Engineer: The target is a DUF971 domain-containing protein: MKITRFTLAADTATLTLDFIEQKDQEQQYQLSFEYLRVFSPVKSAPAKGKQAQGANPSQVSGWEIPLIAHKKQVLLKKIEAAGKHGYRFIFDDQHQAIYSEAYLLGLCRQQQVLWPEYLNAMKNNKLTREANISITQL

The starting nanobody, numbered sequentially rather than by an antibody scheme, is: EVQLVESGGGLVQPGGSLTLSCAASGSNFDAYAMAWYRQAPGKKRELVAGIVLIDNAQYMDSVKGRFTISRDNAKNSVYLQMNSLRAEDTAVYYCAAKKVFRKDKGYWGQGTLVTVSS

The predicted pose of the binder on its target:
Amino acid sequence: MKITRFTLAADTATLTLDFIEQKDQEQQYQLSFEYLRVFSPVKSAPAKGKQAQGANPSQVSGWEIPLIAHKKQVLLKKIEAAGKHGYRFIFDDQHQAIYSEAYLLGLCRQQQVLWPEYLNAMKNNKLTREANISITQL
Amino acid sequence: EVQLVESGGGLVQPGGSLTLSCAASGSNFDAYAMAWYRQAPGKKRELVAGIVLIDNAQYMDSVKGRFTISRDNAKNSVYLQMNSLRAEDTAVYYCAAKKVFRKDKGYWGQGTLVTVSS
């Protein structure tokens, strides 16, 4: 499977991805910029030396995604080819990361499960998607 | 809530291979980060490998290049392919599941024994 096109729509804050599957079948997915930003690939963390004390694996590093708030209005500004590693995505909050084709396909196929889980985690931790506005600037 | 059942442990000679499997019951398997831990006799339980999405796997340094974690969301399963096994890989291997964000509750399986001995 290979990505053939990215289409950025700033007015809807969405990315449309076109894929060609085996037998030349086309698939199209749409992802919000916020979804892409909050599920940005995690930088490699050392998996070494972290020992689970007791029965709770919640402190496992390297396989967890940080819960990121305040990204409802984030924009994806640019996508650059990164050779065999995939694509560099550059957001207007100055964040950037490399998304592989396999990772992007995973995000496309799993969004119906992952997006609700993000919303649930935000609610359970009393966090907001709304942009962070400093009241002291009034 | 998820219940985890490991299988595939056993006795193997040094340099051999084993595939561990972890079957998950419950809903929303796709929303869980999955990991393998191991605990050798007299030692603390340690992380071996973790996987959040299909292409986002992490490994402890001593198993890189020898072990491969993978997941099959259609079968609610995670796997650990262990190649080039060594005596120090002898341990009880535990499957672990946690929703993808750090603050969520996690779950353990009951473990499967891997013994690497000539």

Analyst: All structures and effects described here are computed predictions, not measurements, and real binding may differ.

Engineer: Binder Asp55, in CDR2, rests against target Ala102. Is the p.Asp55Phe design predicted to bind more strongly?

Analyst: No, it appears comparable, so the starting design remains the parent. The phenylalanine reaches target Phe39, Ile65, Tyr103 and Leu107. That hydrophobic patch should suit an aromatic ring, so the contacts do not explain the lack of gain.

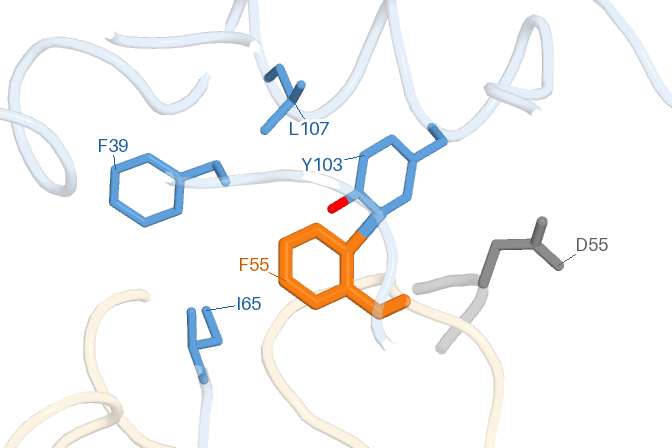
Substitution p.Asp55Phe near target Phe39, Ile65, Tyr103 and Leu107, with the old binder laid onto the new pose, the old side chain gray, the new one orange and target residues blue. Each close-up shows one of several predicted models, with close polar atoms joined by dashes; the description keeps to bonds found in a majority of the models.

Engineer: In CDR3, binder Phe101 lies among target Phe39, Ile65, Pro66, Leu67, Glu117, Tyr118 and Ala121. Is the predicted effect of p.Phe101Ile on affinity positive, negative or null?

Analyst: Essentially null, and the parent stays. Isoleucine keeps target Phe39, Ile65, Leu67 and Tyr118, while binder Val100 picks up target Phe39 and Leu114. A smaller hydrophobic side chain seems sufficient, perhaps because its neighbor compensates.

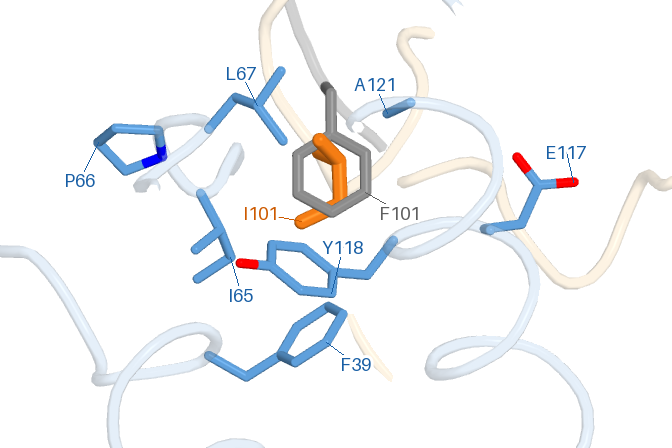
Substitution p.Phe101Ile among target Phe39, Ile65, Leu67 and Tyr118.

Engineer: Binder Tyr107, also in CDR3, only grazes target Pro57. Tell me whether p.Tyr107Met leaves predicted binding better or worse.

Analyst: Neither; it looks about equal, and Tyr107 stays. Methionine also just brushes target Pro57, so this position probably contributes little with either side chain.

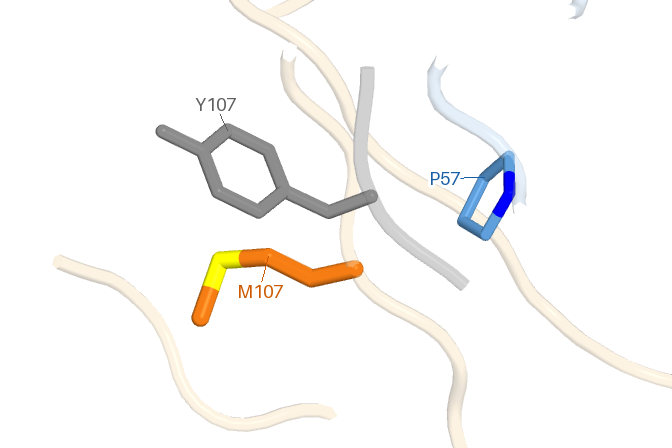
Substitution p.Tyr107Met beside target Pro57.

Engineer: Binder Gln58, in CDR2, skims target Ser44, Ala45, Ala47 and Gly62. Does the p.Gln58Leu design retain less predicted affinity than the parent?

Analyst: No, it holds more and becomes the parent. Leucine settles against target Ser44 and Trp63, and binder Asn56 gains contact with target Pro41. The likely benefit is that a loosely placed polar amide gives way to a nonpolar group that can cover part of the tryptophan ring.

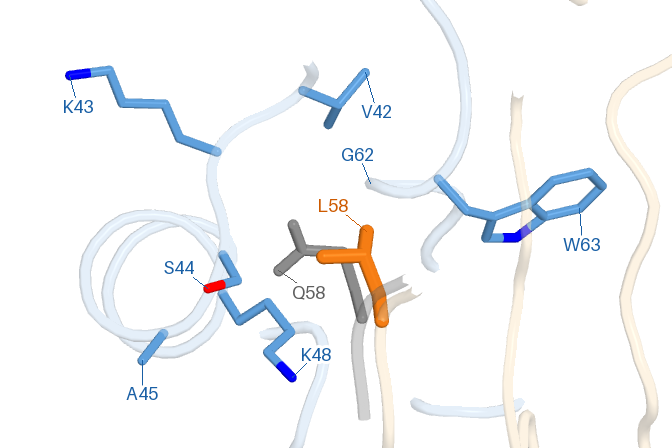
Substitution p.Gln58Leu near target Ser44, Gly62 and Trp63.

Engineer: Binder Met34, in CDR1, hardly reaches target Trp63, and binder Gly106, in CDR3, has no consistent target contact. Is p.Met34Tyr/p.Gly106Ile predicted to bind more strongly?

Analyst: Yes, it appears to bind far more strongly, and both substitutions enter the parent. Ile106 meets target Trp63, while Tyr34 still only grazes it. The pose shifts: binder Val52 gains target Val42, binder Leu53 trades target Tyr103 for Phe39, and binder Ile54 takes up Tyr103. Added hydrophobic burial and the new seating may both help, but neither substitution can be credited alone.

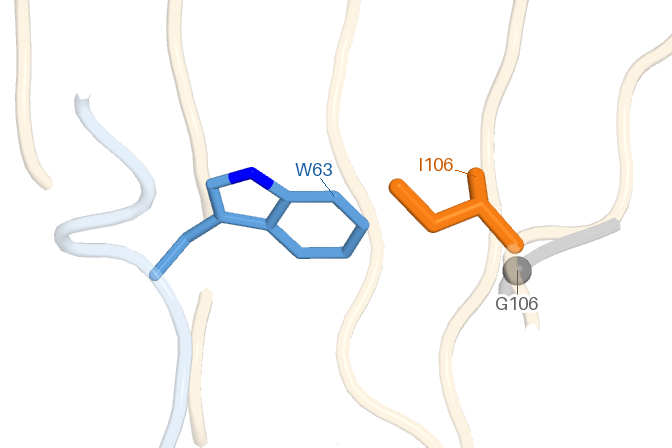
Substitution p.Gly106Ile beside target Trp63.

Engineer: Binder Asp30, in CDR1, lies against target Gln110 and Val113. Is the expected effect of p.Asp30Thr on affinity positive, negative or null?

Analyst: Negative, so Asp30 stays. Threonine keeps target Gln110 but loses Val113. Removing the charge and adding a branch near the backbone may alter how CDR1 sits against this helical surface.

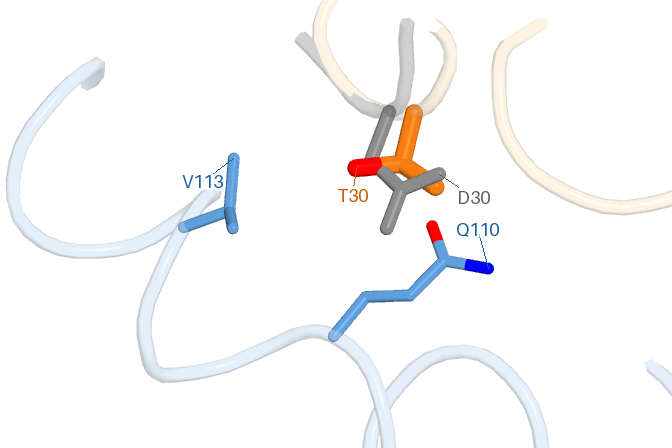
Substitution p.Asp30Thr near target Gln110 and Val113.

Engineer: Binder Leu58 contacts target Ser44 and Trp63, and binder Lys99, in CDR3, forms a salt bridge with target Glu117. Does p.Leu58Phe/p.Lys99His leave modelled binding better or worse?

Analyst: Far worse, and the parent is unchanged. Phe58 spreads over target Ser44, Ala45, Pro46, Gly62 and Trp63, while binder Leu47 loses Trp63. His99 touches and hydrogen-bonds to target Glu117, but the salt bridge is gone. Losing that charge pair could be costly, though this design alone cannot separate the two substitutions.

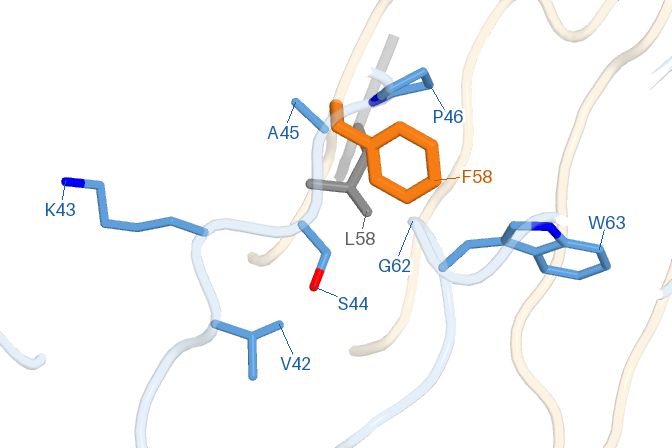
Substitution p.Leu58Phe near target Ser44, Ala45, Pro46, Gly62 and Trp63.

Engineer: Take p.Leu58Phe alone, replacing the same leucine beside target Ser44 and Trp63. Does it retain less predicted affinity than the parent?

Analyst: Yes, it retains less, so Leu58 stays. The ring touches target Val42, Lys43, Ser44, Gly62 and Trp63, but nearby contacts rearrange, with binder Leu53 losing target Phe39 and binder Ile54 losing target Tyr103. The extra bulk may displace CDR2. The drop is smaller than with the pair, suggesting that replacing binder Lys99 adds its own penalty.

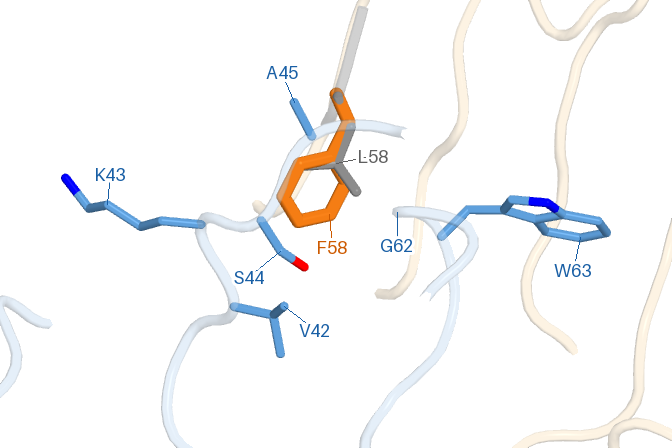
Substitution p.Leu58Phe near target Val42, Lys43, Ser44, Gly62 and Trp63.

Engineer: Binder Tyr34 only brushes target Trp63, whereas binder Leu58 sits against it and Ser44. Is p.Tyr34Met/p.Leu58Met predicted to bind more strongly?

Analyst: No, it appears to bind far more weakly, and neither substitution is kept. Met34 remains marginal to the interface, and Met58 contacts target Gly62 in place of Ser44 and Trp63. Flexible methionine may cover the tryptophan less well, or Tyr34 may support the binder's loops indirectly; their shares are unresolved.

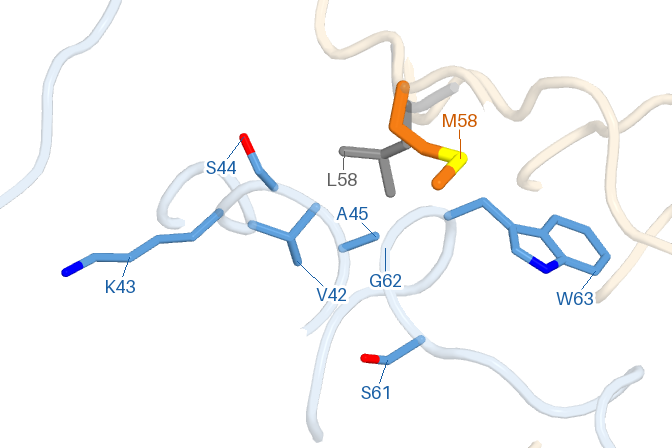
Substitution p.Leu58Met near target Ser44, Gly62 and Trp63.

Engineer: Binder Ala35, in CDR1, touches target Trp63. Is the computed effect of p.Ala35Tyr on affinity positive, negative or null?

Analyst: Positive, and this becomes the parent. Tyrosine lies against target Val60 and Trp63 and hydrogen-bonds to the Trp63 backbone. Binder Ala33 and Tyr37 give up their contacts with that tryptophan, but a ring that both fills space and offers a polar anchor apparently outweighs the loss.

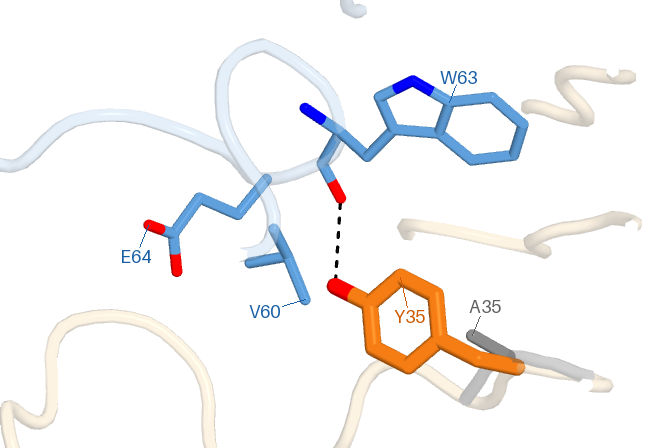
Substitution p.Ala35Tyr near target Val60, Trp63 and Glu64.

Engineer: In CDR2, binder Leu53 contacts target Phe39, Ile65, Tyr103 and Leu114, and binder Ile54 contacts target Tyr103, Gly106 and Leu107. Tell me whether p.Leu53Gly/p.Ile54Val leaves predicted binding better or worse.

Analyst: Far worse, so the parent stands. No reliable bound arrangement emerges, leaving no new contacts to describe. Both substitutions remove nonpolar surface facing a hydrophobic patch, and glycine may also loosen the loop.

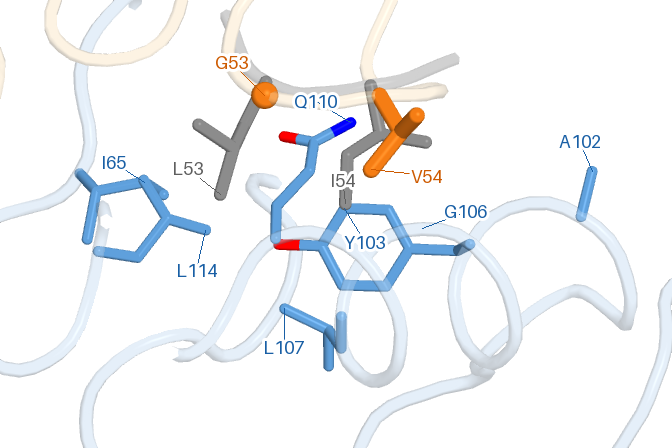
The p.Leu53Gly/p.Ile54Val design laid onto the parent's pose, near target Ile65, Tyr103, Leu107 and Leu114.

Engineer: And p.Ile54Val alone, at the position facing target Tyr103, Gly106 and Leu107? Does it retain less predicted affinity?

Analyst: Yes, it retains less, and Ile54 stays. Valine keeps target Tyr103 and Gly106 but, one carbon shorter, misses Leu107, which plausibly explains the decline. This milder loss suggests that removing the binder's Leu53 side chain contributes substantially to the paired result.

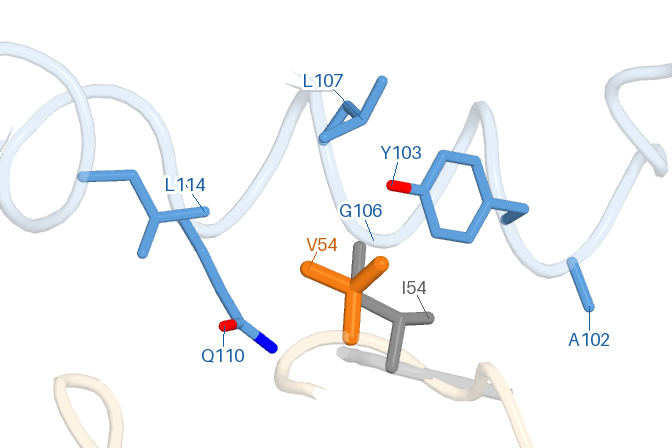
Substitution p.Ile54Val near target Tyr103, Gly106 and Leu107.

Engineer: Binder Leu58 now touches target Val42, Ser44 and Trp63. Is p.Leu58Pro predicted to bind more strongly?

Analyst: No, it appears to bind far more weakly and is set aside. Proline keeps only target Trp63; binder Val52 also loses target Glu64, and binder Ile54 loses target Tyr103. Proline's short reach and constrained backbone probably disturb CDR2 beyond this one position.

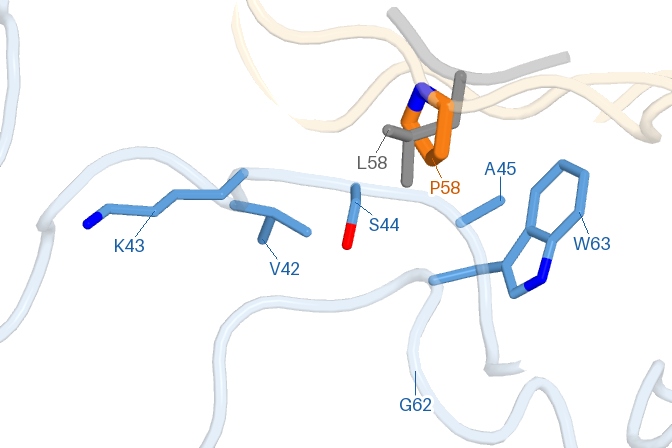
Substitution p.Leu58Pro near target Val42, Ser44 and Trp63.

Engineer: Binder Ala31, in CDR1, sits against target Glu117. Is the predicted effect of p.Ala31Thr on affinity positive, negative or null?

Analyst: Strongly negative, so Ala31 stays. The binder cannot be placed with confidence. A branched side chain may be too large so close to the target helix, but there are no dependable contacts to confirm that.

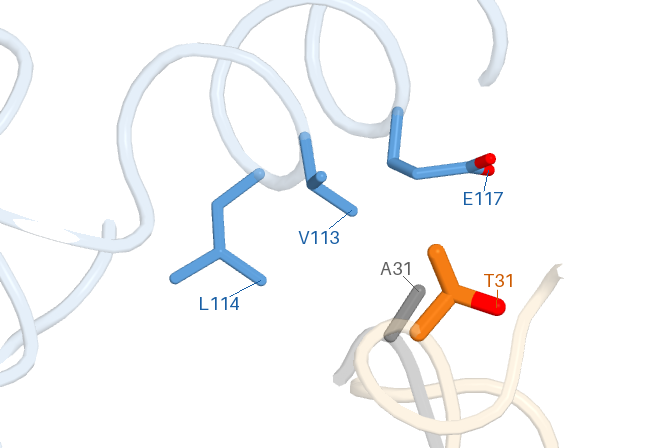
The p.Ala31Thr design laid onto the parent's pose, near target Val113, Leu114 and Glu117.

Engineer: In the current parent, binder Asp30 rests only on target Gln110. Does p.Asp30Thr leave expected binding better or worse in this setting?

Analyst: Far worse, and Asp30 again stays. This time there is no trustworthy pose. Since this parent already lacks the contact from position 30 to target Val113, losing it cannot explain both results. A role for aspartate in loop shape or charge fits better, though it remains an inference.

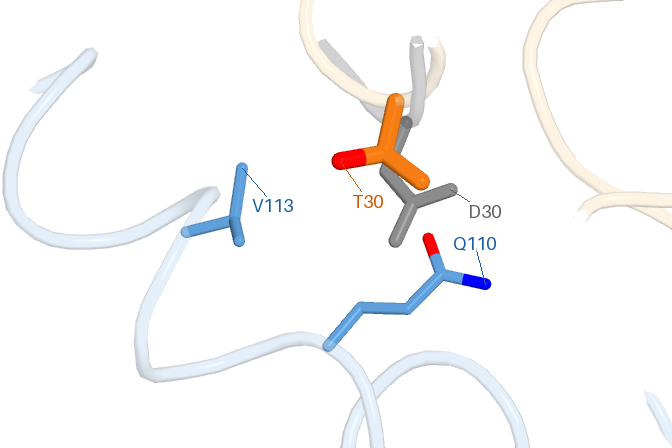
The p.Asp30Thr design laid onto the parent's pose, near target Gln110 and Val113.

Engineer: Binder Val52, in CDR2, nestles against target Trp63, Glu64 and Ile65. Does p.Val52Phe retain less modelled affinity than the parent?

Analyst: Yes, far less, so Val52 stays. Phenylalanine keeps target Trp63 and Ile65 but loses Glu64. Despite some new contacts elsewhere, binder Tyr35 loses target Val60 and its hydrogen bond to the Trp63 backbone, and binder Leu53 loses target Phe39. The large ring probably pries apart a closely fitted region.

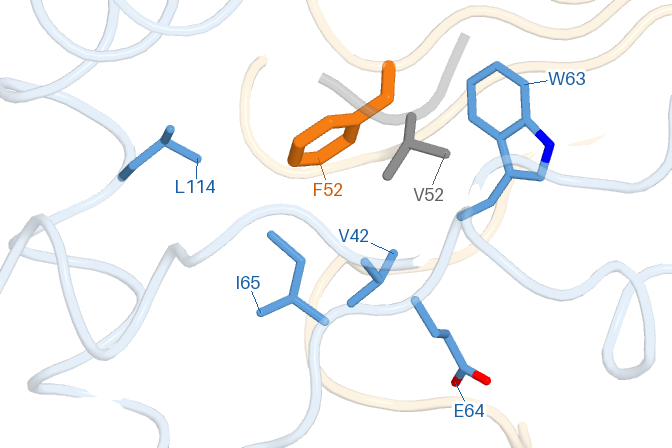
Substitution p.Val52Phe near target Trp63, Glu64 and Ile65.

Engineer: Binder Phe101 still lies among target Phe39, Ile65, Pro66, Leu67, Glu117, Tyr118 and Ala121. Is p.Phe101Tyr predicted to bind more strongly?

Analyst: No, it appears to bind far more weakly, and Phe101 stays. No convincing complex is predicted. Given that isoleucine is tolerated in the starting design, this largely nonpolar pocket may accept a smaller group yet lack the room or a hydrogen-bond partner for an added hydroxyl.

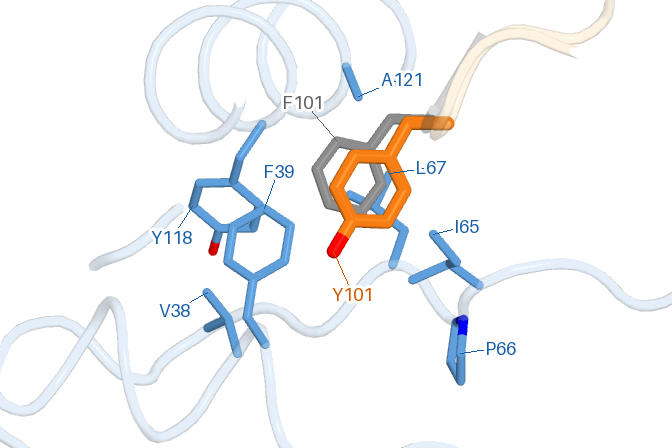
The p.Phe101Tyr design laid onto the parent's pose, near target Phe39, Ile65, Leu67 and Tyr118.

Engineer: Which design ranks highest overall?

Analyst: The one carrying p.Met34Tyr/p.Ala35Tyr/p.Gln58Leu/p.Gly106Ile. It has a confidently modelled interface and is predicted to bind far better than the start. Its sequence is: EVQLVESGGGLVQPGGSLTLSCAASGSNFDAYAYYWYRQAPGKKRELVAGIVLIDNALYMDSVKGRFTISRDNAKNSVYLQMNSLRAEDTAVYYCAAKKVFRKDKIYWGQGTLVTVSS

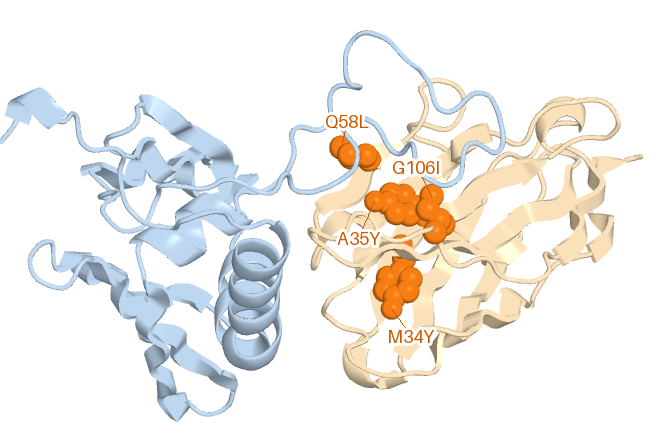
The whole final complex, with the target pale blue, the binder pale orange and side chains that differ from the start as orange spheres.

Engineer: What does this target want from a binder?

Analyst: The predictions favor closely sized hydrophobic side chains in two regions. Around the target's Trp63 loop, they favor binder Tyr35 with its backbone hydrogen bond, a compact Val52 and Leu58. On the surface formed by target Phe39, Ile65, Tyr103, Leu107 and Tyr118, they favor binder Leu53, Ile54 and a nonpolar residue at 101. Binder Tyr34 and Ile106 are favored as a pair, with Ile106 ending up against target Pro57.

Among the polar contacts, binder Lys99 pairs with target Glu117 and appears worth keeping, while binder Lys98 pairs with target Glu64 but is untested. In the binder, the predictions favor keeping Asp30 and a small Ala31, and avoiding threonine at either, phenylalanine at 52 or 58, proline at 58, shorter side chains at 53 and 54, and tyrosine at 101.